# Meeting a Twin-Tyrosine Edge: Binder Edits Against a Head-Tail Adaptor Protein

Start with a tyrosine, the first of two that sit side by side in the target, with a proline on either flank. The target is the head-tail adaptor protein from the Terrabacteria group, and this tyrosine lies near the middle of the site. The structures and binding effects described here are all computed; none has been measured.

Target: MGYFTNLLTQRAVLKTVNGSDSDGRPNIIALDEIDCRIEFKHSLTVNSQGQELTSSGRLYTESVVKVDDILEIKDKEFKVINVNPYYPLADSICAVNEVYFA

Starting binder, a 90-residue minibinder: SKRELVKRLVDEVLKKAREVGIEEFEDIEAFYPKDDSIPVLVFVKAKGDPEEVVEKLKRIPEVKDAYFEPDDGYITFSLKPVNPHMLVKN

This is the structural model for those sequences.
């Protein structure tokens, strides 16, 4: 277990989305509690299409997260708007995802 | 390699941190992005007043942003990309 894992002391619920259901709402296919580090700080992020997006916050997690997934943090839901994969310099620790939500 | 370039950048920034009066960090975890246009990410455990360390880190030209998280006691800081379009030195 890498040292960075000890920084992931917070919890969120990741609702994995696959398309929409028959009513046009997000089709939630999984619910998982994830270990994370959450920073509630309004910031700009630039997605893979070059668009500047305004976020309500970001979190760091080792879990797989995709744009349009839903995060439940302290009983409030947020939509994932950008995900930036990061690789460690040290071989003994795992990759991490920087996840922006709004 | 990108990993080697990032390692040199982090090492240079750590040297500059000592020059601005930041005590040697207890723990350092650095990450480089898949997308070369995104800043390099570093998590550190600092000695002394973390808000003073954040202010000193912001004096370093390579540092884009710095943030102290009281819940775990770590400072997160990011480093400006060497080349915003590409992290390529060729």
């Amino acid at each position: 277990m890498g040292y960075f894992t000890n920084l992931l002391t917070q919890r969120a619920v990741l609702k994995t989305v696959n398309g929409s259901d028959s009513d046009g709402r997000p089709n939630i296919i999984a619910l998982d509690e994830i270990d994370c580090r959450i920073e509630f700080k309004h910031s700009l992020t630039v997605n893979s299409q070059g668009q500047e997006l305004t976020s309500s916050g970001r979190l760091y997690t080792e879990s797989v997260v995709k744009v349009d997934d839903i995060l439940e943090i302290k009983d409030k839901e947020f939509k994932v708007i950008n995900v930036n994969p990061y690789y460690p310099l040290a071989d003994s620790i795992c990759a991490v995802n920087e996840v922006y939500f709004a | 390699s990108k990993r080697e370039l990032v390692k040199r950048l982090v090492d240079e920034v750590l040297k500059k941190a000592r020059e601005v009066g930041i005590e040697e960090f207890e723990d350092i975890e650095a990450f480089y992005p898949k997308d070369d246009s995104i800043p390099v990410l570093v998590f550190v455990k600092a000695k002394g007043d973390p808000e003073e360390v954040v202010e000193k880190l912001k004096r370093i030209p390579e540092v884009k942003d710095a943030y102290f998280e009281p819940d775990d006691g770590y400072i997160t800081f990011s480093l400006k990309p060497v080349n915003p379009h590409m992290l390529v030195k060729n």

That tyrosine is the target's Tyr86. Around it lie Phe4 and Leu7 from a helix, strand residues Tyr60, Tyr87, Pro88 and Val96, and the loop residue Leu89. Charge sits close by in Arg37, Glu39, Arg58, Glu98 and Asp91. The binder lays its first strand along the 85–89 stretch, supported by its first helix and its other strands. Each design below edits the parent sequence, meaning the best design so far.

## A30Y/F31I

The A30Y/F31I variant is predicted to be a weaker binder than the parent sequence, which stays in place. In the binder's first strand, Ala30 pairs backbone to backbone with target Leu89, while Phe31 lies among Phe4, Tyr86, Tyr87, Pro88, Ile93 and Val96. The model gives no dependable placement for the new residues. Perhaps Tyr30 is simply too bulky beside Leu89, but the two edits cannot be separated.

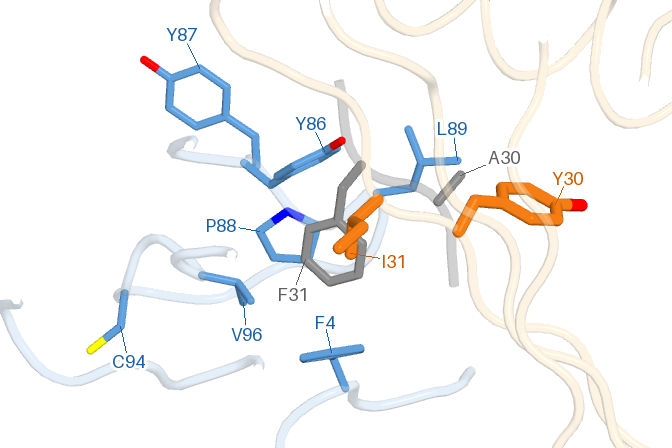
Close-up of A30Y/F31I near target Phe4, Tyr86, Tyr87, Pro88 and Leu89, with the old side chains gray, the new ones orange and the target's residues blue. In every panel, a dashed line is a polar contact in that particular model; the text goes by what most predictions agree on, which may be fewer bonds.

## F31Q/K34P/F43K

F31Q/K34P/F43K: probably a much worse binder, so the parent sequence is unchanged. Phe31 fills the pocket just described. Phe43, on strand 2, touches target Phe4, Leu7, Arg37 and Tyr60, and Lys34 pairs through its backbone with Pro85. The new pose is unreliable. A likely factor is polarity: Gln31 and Lys43 replace aromatic rings in largely nonpolar surroundings.

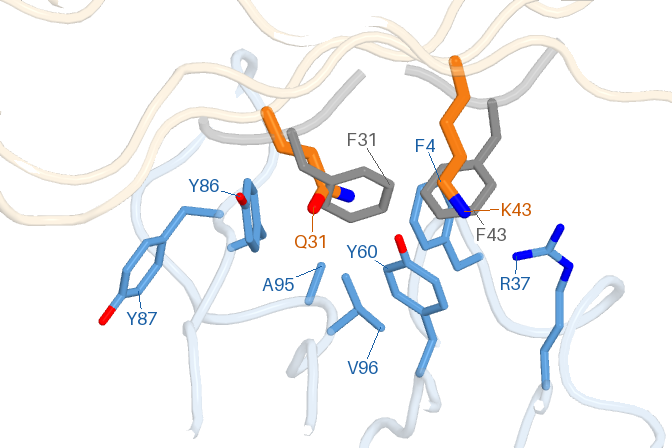
Close-up of F31Q and F43K near target Phe4, Arg37, Tyr60, Tyr86, Tyr87 and Val96.

## K7E/P33I/T76V

Following K7E/P33I/T76V, predicted binding to the target is sharply reduced, and the parent sequence holds. Lys7, on the helix, only grazes target Leu89. Pro33 rests against Tyr86, and Thr76, on strand 4, hydrogen-bonds Arg37 and Glu39. The replacements have no trustworthy pose. Val76 has no side-chain group for those hydrogen bonds, which may account for part of the loss.

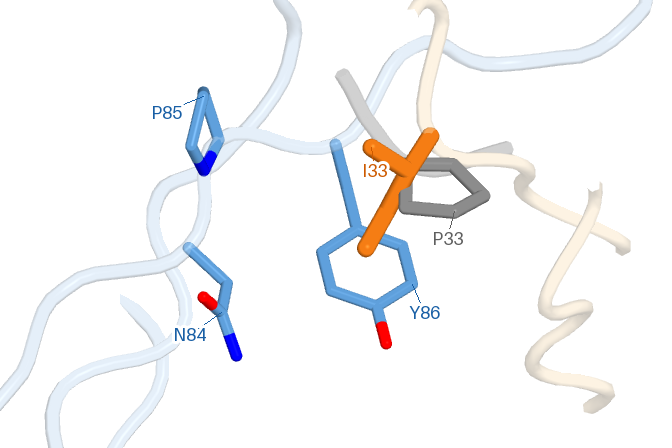
Close-up of P33I near target Asn84, Pro85 and Tyr86.

## R3W/Y32W/P33T

The R3W/Y32W/P33T variant should bind far less tightly than the parent sequence, by prediction, and is set aside. Arg3, on the helix, forms a salt bridge with target Asp91 and hydrogen-bonds the backbone of Leu89. Tyr32 pairs with Tyr87 through the backbone and touches Pro88 and Leu89; Pro33 meets Tyr86. With three contacts disturbed and no reliable new pose, the cause stays open.

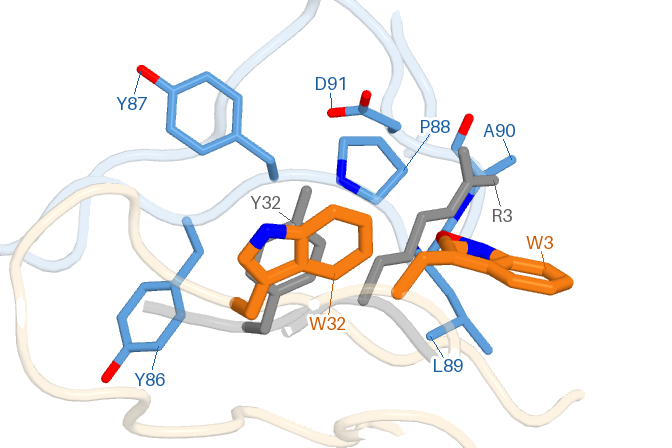
Close-up of R3W and Y32W near target Tyr86, Tyr87, Pro88, Leu89 and Asp91.

## P33L/F43M/D71K

With P33L/F43M/D71K, predicted binding comes out much weaker than for the parent sequence, which we keep. Pro33 gives up its place against target Tyr86, and Phe43 its place among Phe4, Leu7, Arg37 and Tyr60. Asp71, in a loop, was only near Gln10. The model cannot place the new side chains with confidence. Met43 is nonpolar but not aromatic, so losing the ring may matter.

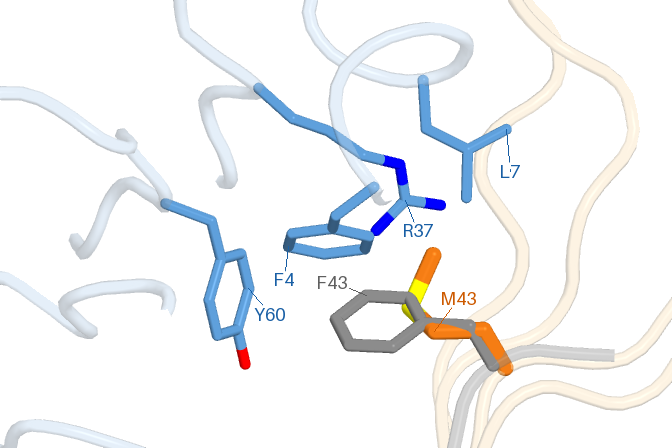
Close-up of F43M near target Phe4, Leu7, Arg37 and Tyr60.

## E29N/A30V/F31L

Introduced into the parent sequence, E29N/A30V/F31L produces a large predicted gain in binding, and all three edits carry forward. Val30 keeps the backbone pairing and the contact with target Leu89. Leu31 holds on to Phe4, Tyr86, Pro88 and Val96 but leaves Tyr87 and Ile93. Asn29 stays only loosely near Tyr3 and Phe4. Elsewhere, Arg3 loses its salt bridge with Asp91. Removing Glu29's charge from beside nonpolar residues may help, though the edits arrive together.

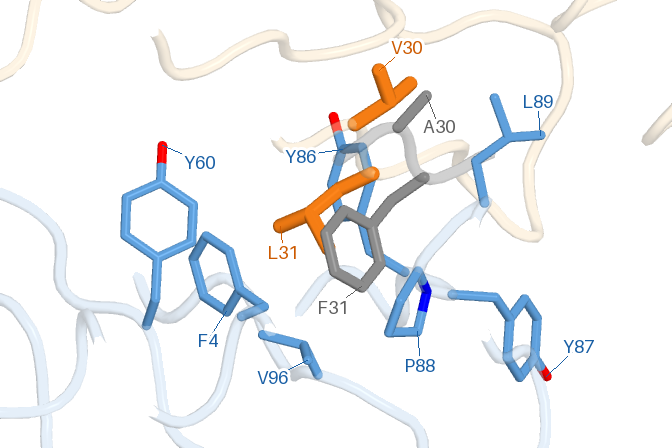
Close-up of A30V and F31L near target Phe4, Tyr60, Tyr86, Pro88, Leu89 and Val96.

## K34I/P39Y/L41W

The K34I/P39Y/L41W variant is predicted to be a weaker binder than the parent sequence, so none of it is kept. Ile34 preserves the backbone pairing with target Pro85 and adds contact with Tyr86. Tyr39 keeps its backbone hydrogen bond to Tyr86. On strand 2, Trp41 trades Tyr60 for Arg58 and gains hydrogen bonds to Tyr86 and Glu98. On paper that is a richer interface; the contacts do not explain the loss.

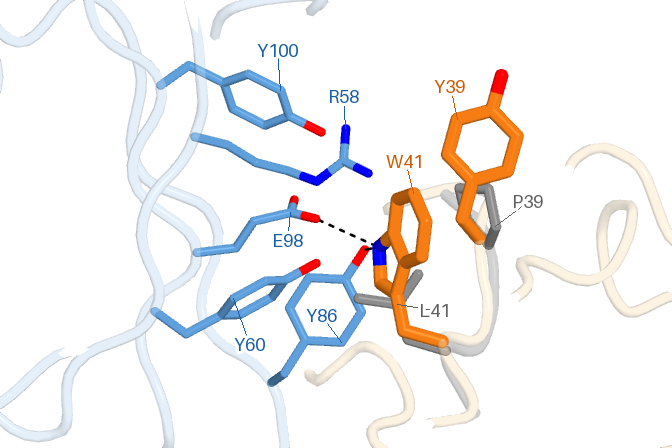
Close-up of P39Y and L41W near target Arg58, Tyr60, Tyr86, Glu98 and Tyr100.

## N29F/I38L/Y74L

N29F/I38L/Y74L: probably a better binder, and the parent sequence now takes in all three edits. Where Asn29 hovered, Phe29 makes real contact with target Gly2, Tyr3, Phe4 and Leu7. Leu38, in a loop, keeps Asn84 but drops Tyr86, and Leu74, on strand 4, stays against Leu7. The larger nonpolar surface of Phe29 is a reasonable explanation, not an isolated one.

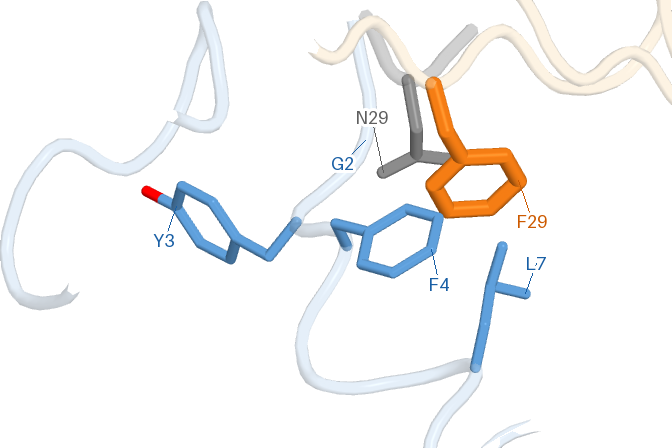
Close-up of N29F near target Gly2, Tyr3, Phe4 and Leu7.

## L31F/P33M/K34V

Following L31F/P33M/K34V, predicted binding is greatly reduced, and the parent sequence remains. Phe31 regains target Tyr87 and Ile93 but gives up Tyr60. Met33 reaches Asn84 and Pro85 as well as Tyr86. Val34, however, no longer pairs with Pro85 or touches it, keeping only Tyr87. That missing backbone hydrogen bond is a plausible part of the cost.

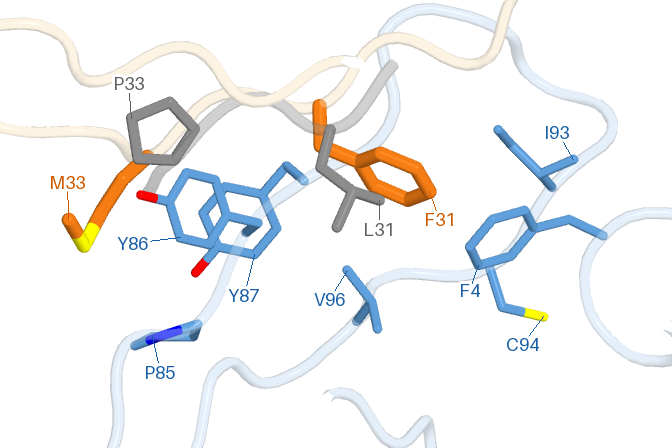
Close-up of L31F and P33M near target Phe4, Pro85, Tyr86, Tyr87, Ile93 and Val96.

## L41R/Y67N

The L41R/Y67N variant should bind the target more tightly than the parent sequence, by prediction, and both edits carry forward. Leu41 touched target Tyr60 and Tyr86. Arg41 keeps Tyr86, adds hydrogen bonds to Tyr86 and Tyr100, and forms a salt bridge with Glu98, despite sitting near the like-charged Arg58. On strand 3, Asn67 loses Tyr67's hydrogen bonds to Glu39 and Arg58. The new opposite-charge pairing probably outweighs these costs.

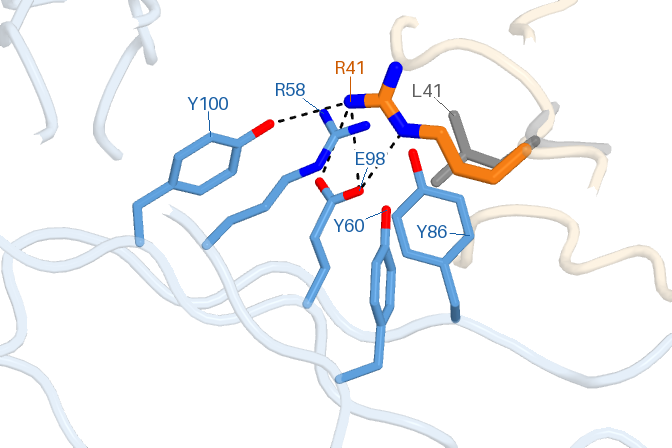
Close-up of L41R near target Arg58, Tyr60, Tyr86, Glu98 and Tyr100.

## F29L/L31V/Y32W

With F29L/L31V/Y32W, predicted binding comes out much weaker than for the parent sequence, which stands. Leu29 retains all of Phe29's target contacts. Val31 loses Tyr60 and Val96 while gaining Tyr87. Trp32 keeps the backbone pairing with Tyr87 but loses Pro88 and the hydrogen bond to Ser92. The smaller Val31 may leave its pocket underfilled.

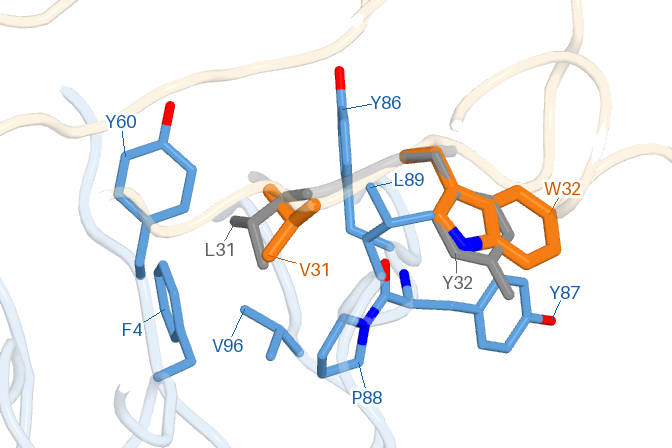
Close-up of L31V and Y32W near target Phe4, Tyr60, Tyr87, Pro88, Leu89 and Val96.

## F29L/K34E

Introduced into the parent sequence, F29L/K34E produces a predicted loss in binding, and neither edit is kept. Glu34 holds every contact Lys34 had and adds a hydrogen bond to target Tyr87. Leu29 keeps Phe4 and Leu7 and finds Ile93, but drops Gly2 and Tyr3. Nearby, Ile28 loses its backbone pairing with Gly2. Leu29's smaller, nonaromatic side chain may anchor this end less well.

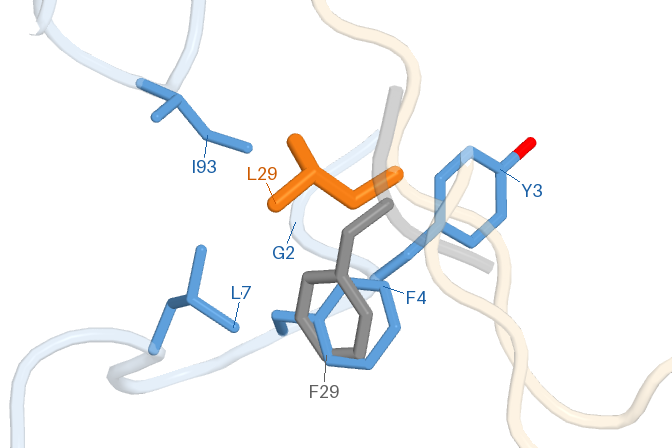
Close-up of F29L near target Gly2, Tyr3, Phe4, Leu7 and Ile93.

## L31F/Y32E

The L31F/Y32E variant is predicted to be a far weaker binder than the parent sequence, which we retain. Phe31 again swaps target Tyr60 for Tyr87 and Ile93. Glu32 keeps the backbone pairing and some contact with Tyr87, but loses Pro88, Leu89 and Ser92. A charged side chain is probably a poor substitute for an aromatic one here.

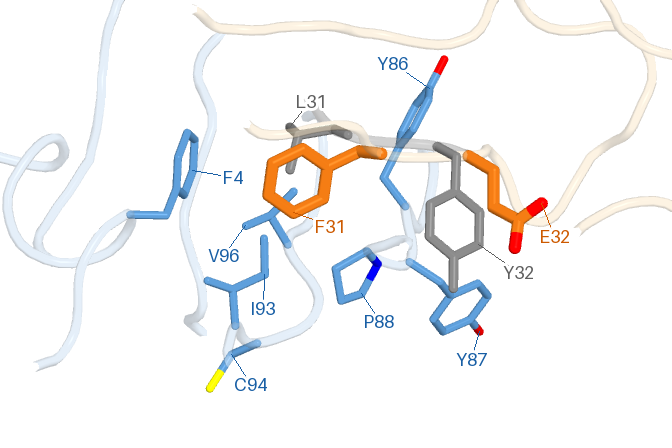
Close-up of L31F and Y32E near target Phe4, Tyr86, Tyr87, Pro88, Ile93 and Val96.

## L31V/P33D

L31V/P33D: probably a much worse binder, and the parent sequence stays. Leu31 sits among target Phe4, Tyr60, Tyr86, Pro88 and Val96, with Pro33 against Tyr86. No dependable pose shows what replaces those contacts. Asp33 brings charge to a spot where a nonpolar ring met Tyr86, which may contribute.

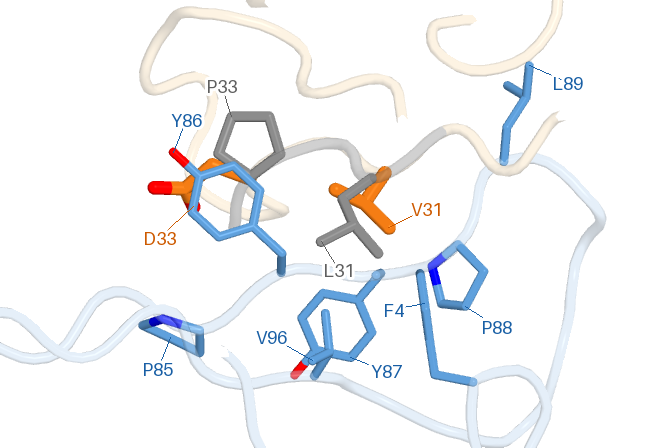
Close-up of L31V and P33D near target Phe4, Pro85, Tyr86, Pro88 and Val96.

## L31F/R41L/L74Y

Following L31F/R41L/L74Y, which restores three starting residues, predicted binding is reduced; the parent sequence keeps its own. Leu41 recovers target Tyr60 but gives up the salt bridge with Glu98 and the hydrogen bonds to Tyr86 and Tyr100. Tyr74 still touches Leu7, and Phe31 once more loses Tyr60. Losing Arg41's charge is a likely contributor.

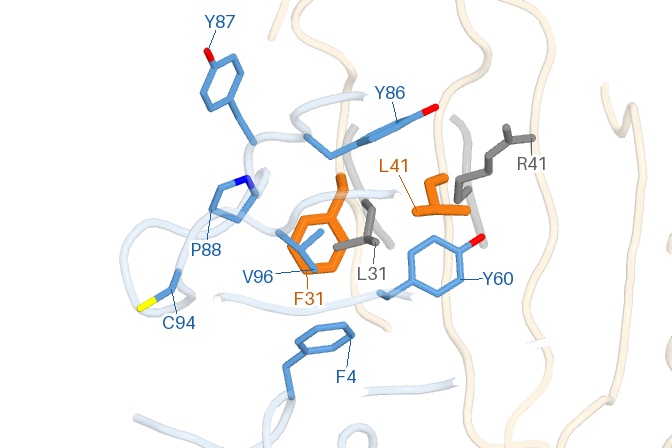
Close-up of L31F and R41L near target Phe4, Tyr60, Tyr86, Tyr87, Pro88 and Val96.

## Y32L/P33S/R41T

The Y32L/P33S/R41T variant should bind far less tightly than the parent sequence, by prediction, and is not adopted. Leu32 keeps target Tyr87 and Leu89 but loses Pro88 and Ser92. Ser33 still meets Tyr86 and hydrogen-bonds the backbone of Pro85. Thr41 hardly reaches Tyr86 or Glu98, and Lys34's pairing with Pro85 disappears. Thr41, short and uncharged, cannot replace Arg41's salt bridge, perhaps one cause among several.

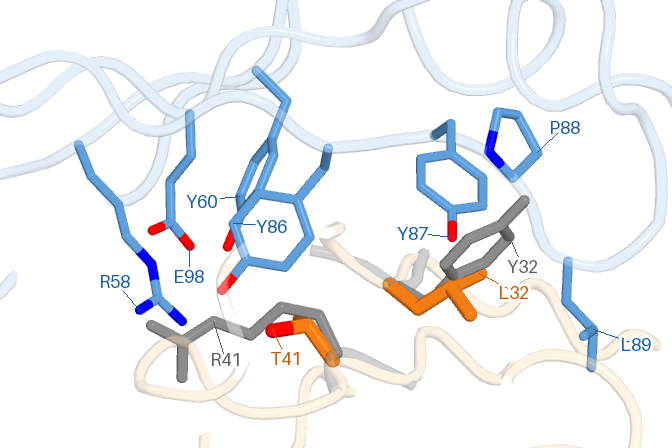
Close-up of Y32L and R41T near target Arg58, Tyr60, Tyr86, Tyr87, Pro88 and Glu98.

## I28Q/L31K/Y32R

With I28Q/L31K/Y32R, predicted binding comes out much weaker than for the parent sequence, which is unchanged. Ile28 touches target Met1 and pairs with Gly2 through the backbone; Leu31 and Tyr32 cover the stretch from Tyr86 to Leu89. The new pose cannot be trusted. Polar and charged side chains in largely nonpolar surroundings are the probable difficulty.

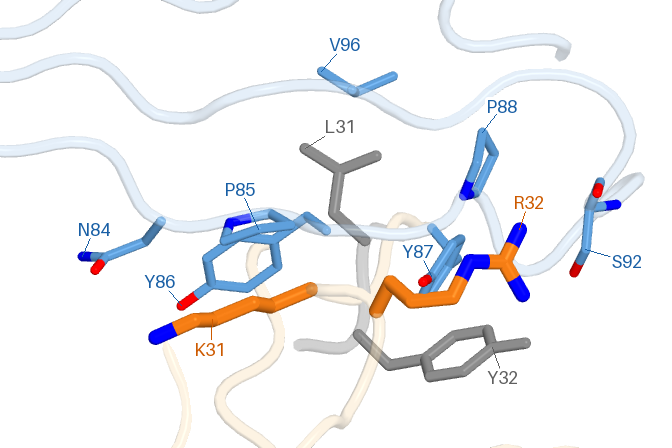
Close-up of L31K and Y32R, laid onto the earlier design's pose, near target Tyr86, Tyr87, Pro88, Ser92 and Val96.

## V10Q/R41Q/L74Q

Introduced into the parent sequence, V10Q/R41Q/L74Q produces a predicted loss in binding, and no edit is kept. Gln10, like Val10, is only near target Leu89. Gln41 keeps Tyr86 and a hydrogen bond to Glu98, but loses the salt bridge and Tyr100. Gln74 merely approaches Leu7, which Leu74 touched. Gln41's missing charge and Gln74's polarity may both count.

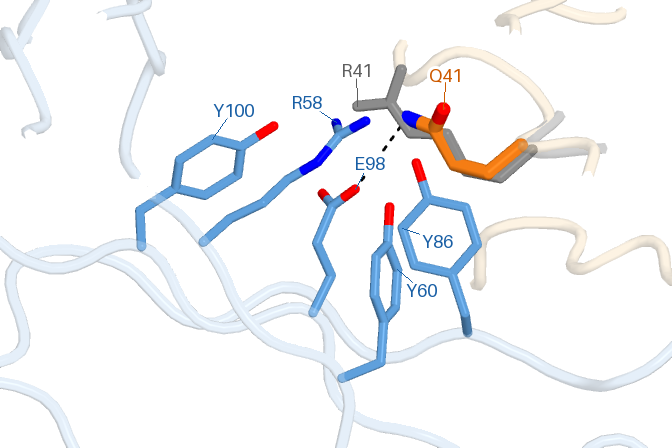
Close-up of R41Q near target Arg58, Tyr60, Tyr86, Glu98 and Tyr100.

## The final sequence

The best design is the parent sequence set by L41R/Y67N. Against the start it carries E29F, A30V, F31L, I38L, L41R, Y67N and Y74L, and its predicted binding is far stronger.

Final binder: SKRELVKRLVDEVLKKAREVGIEEFEDIFVLYPKDDSLPVRVFVKAKGDPEEVVEKLKRIPEVKDANFEPDDGLITFSLKPVNPHMLVKN

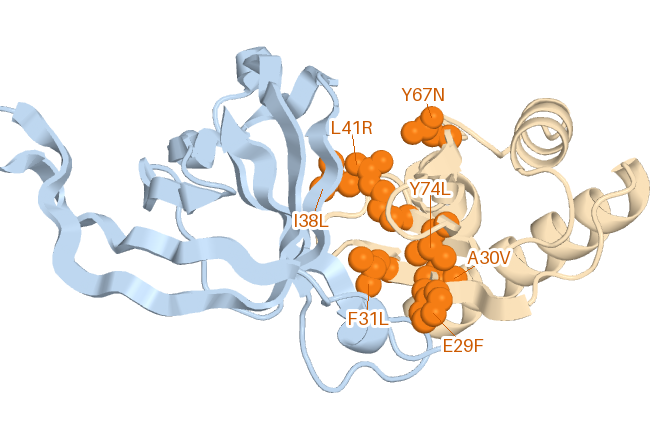
The whole final complex, with the target pale blue, the binder pale orange and the side chains that differ from the start shown as orange spheres.

## What this target wants from a binder

The predictions favor a first strand that is mostly nonpolar and keeps its backbone pairing with the target. Position 29 does best with Phe against Tyr3, Phe4 and Leu7; Leu there appears only in weaker designs. Position 30 accepts Val beside Leu89. Position 31 favors Leu: Phe, Val and Lys all appear in weaker designs once Leu is in place, always with other edits.

Keep Tyr32. Trp, Glu, Leu and Arg each come with large predicted losses, though never alone. Keep Pro33 against Tyr86 too, since none of its replacements appears in an improved design. At position 34, protect the backbone pairing with Pro85, remembering that Ile and Glu preserve it and still sit in weaker designs.

On strand 2, position 41 wants a long, positively charged side chain. Arg reaches Glu98, Tyr86 and Tyr100, while Leu, Thr and Gln give up that salt bridge and fall behind in combination. Position 43 appears to want Phe; Lys and Met both accompany large losses. Position 74 suits Leu against Leu7.

Avoid polar or charged side chains in the pocket around Phe4, Tyr86 and Val96, and be wary of counting contacts: L41W comes in a design that gains several and is still predicted to bind less well. Because every design here combines edits, these are leanings to test one position at a time.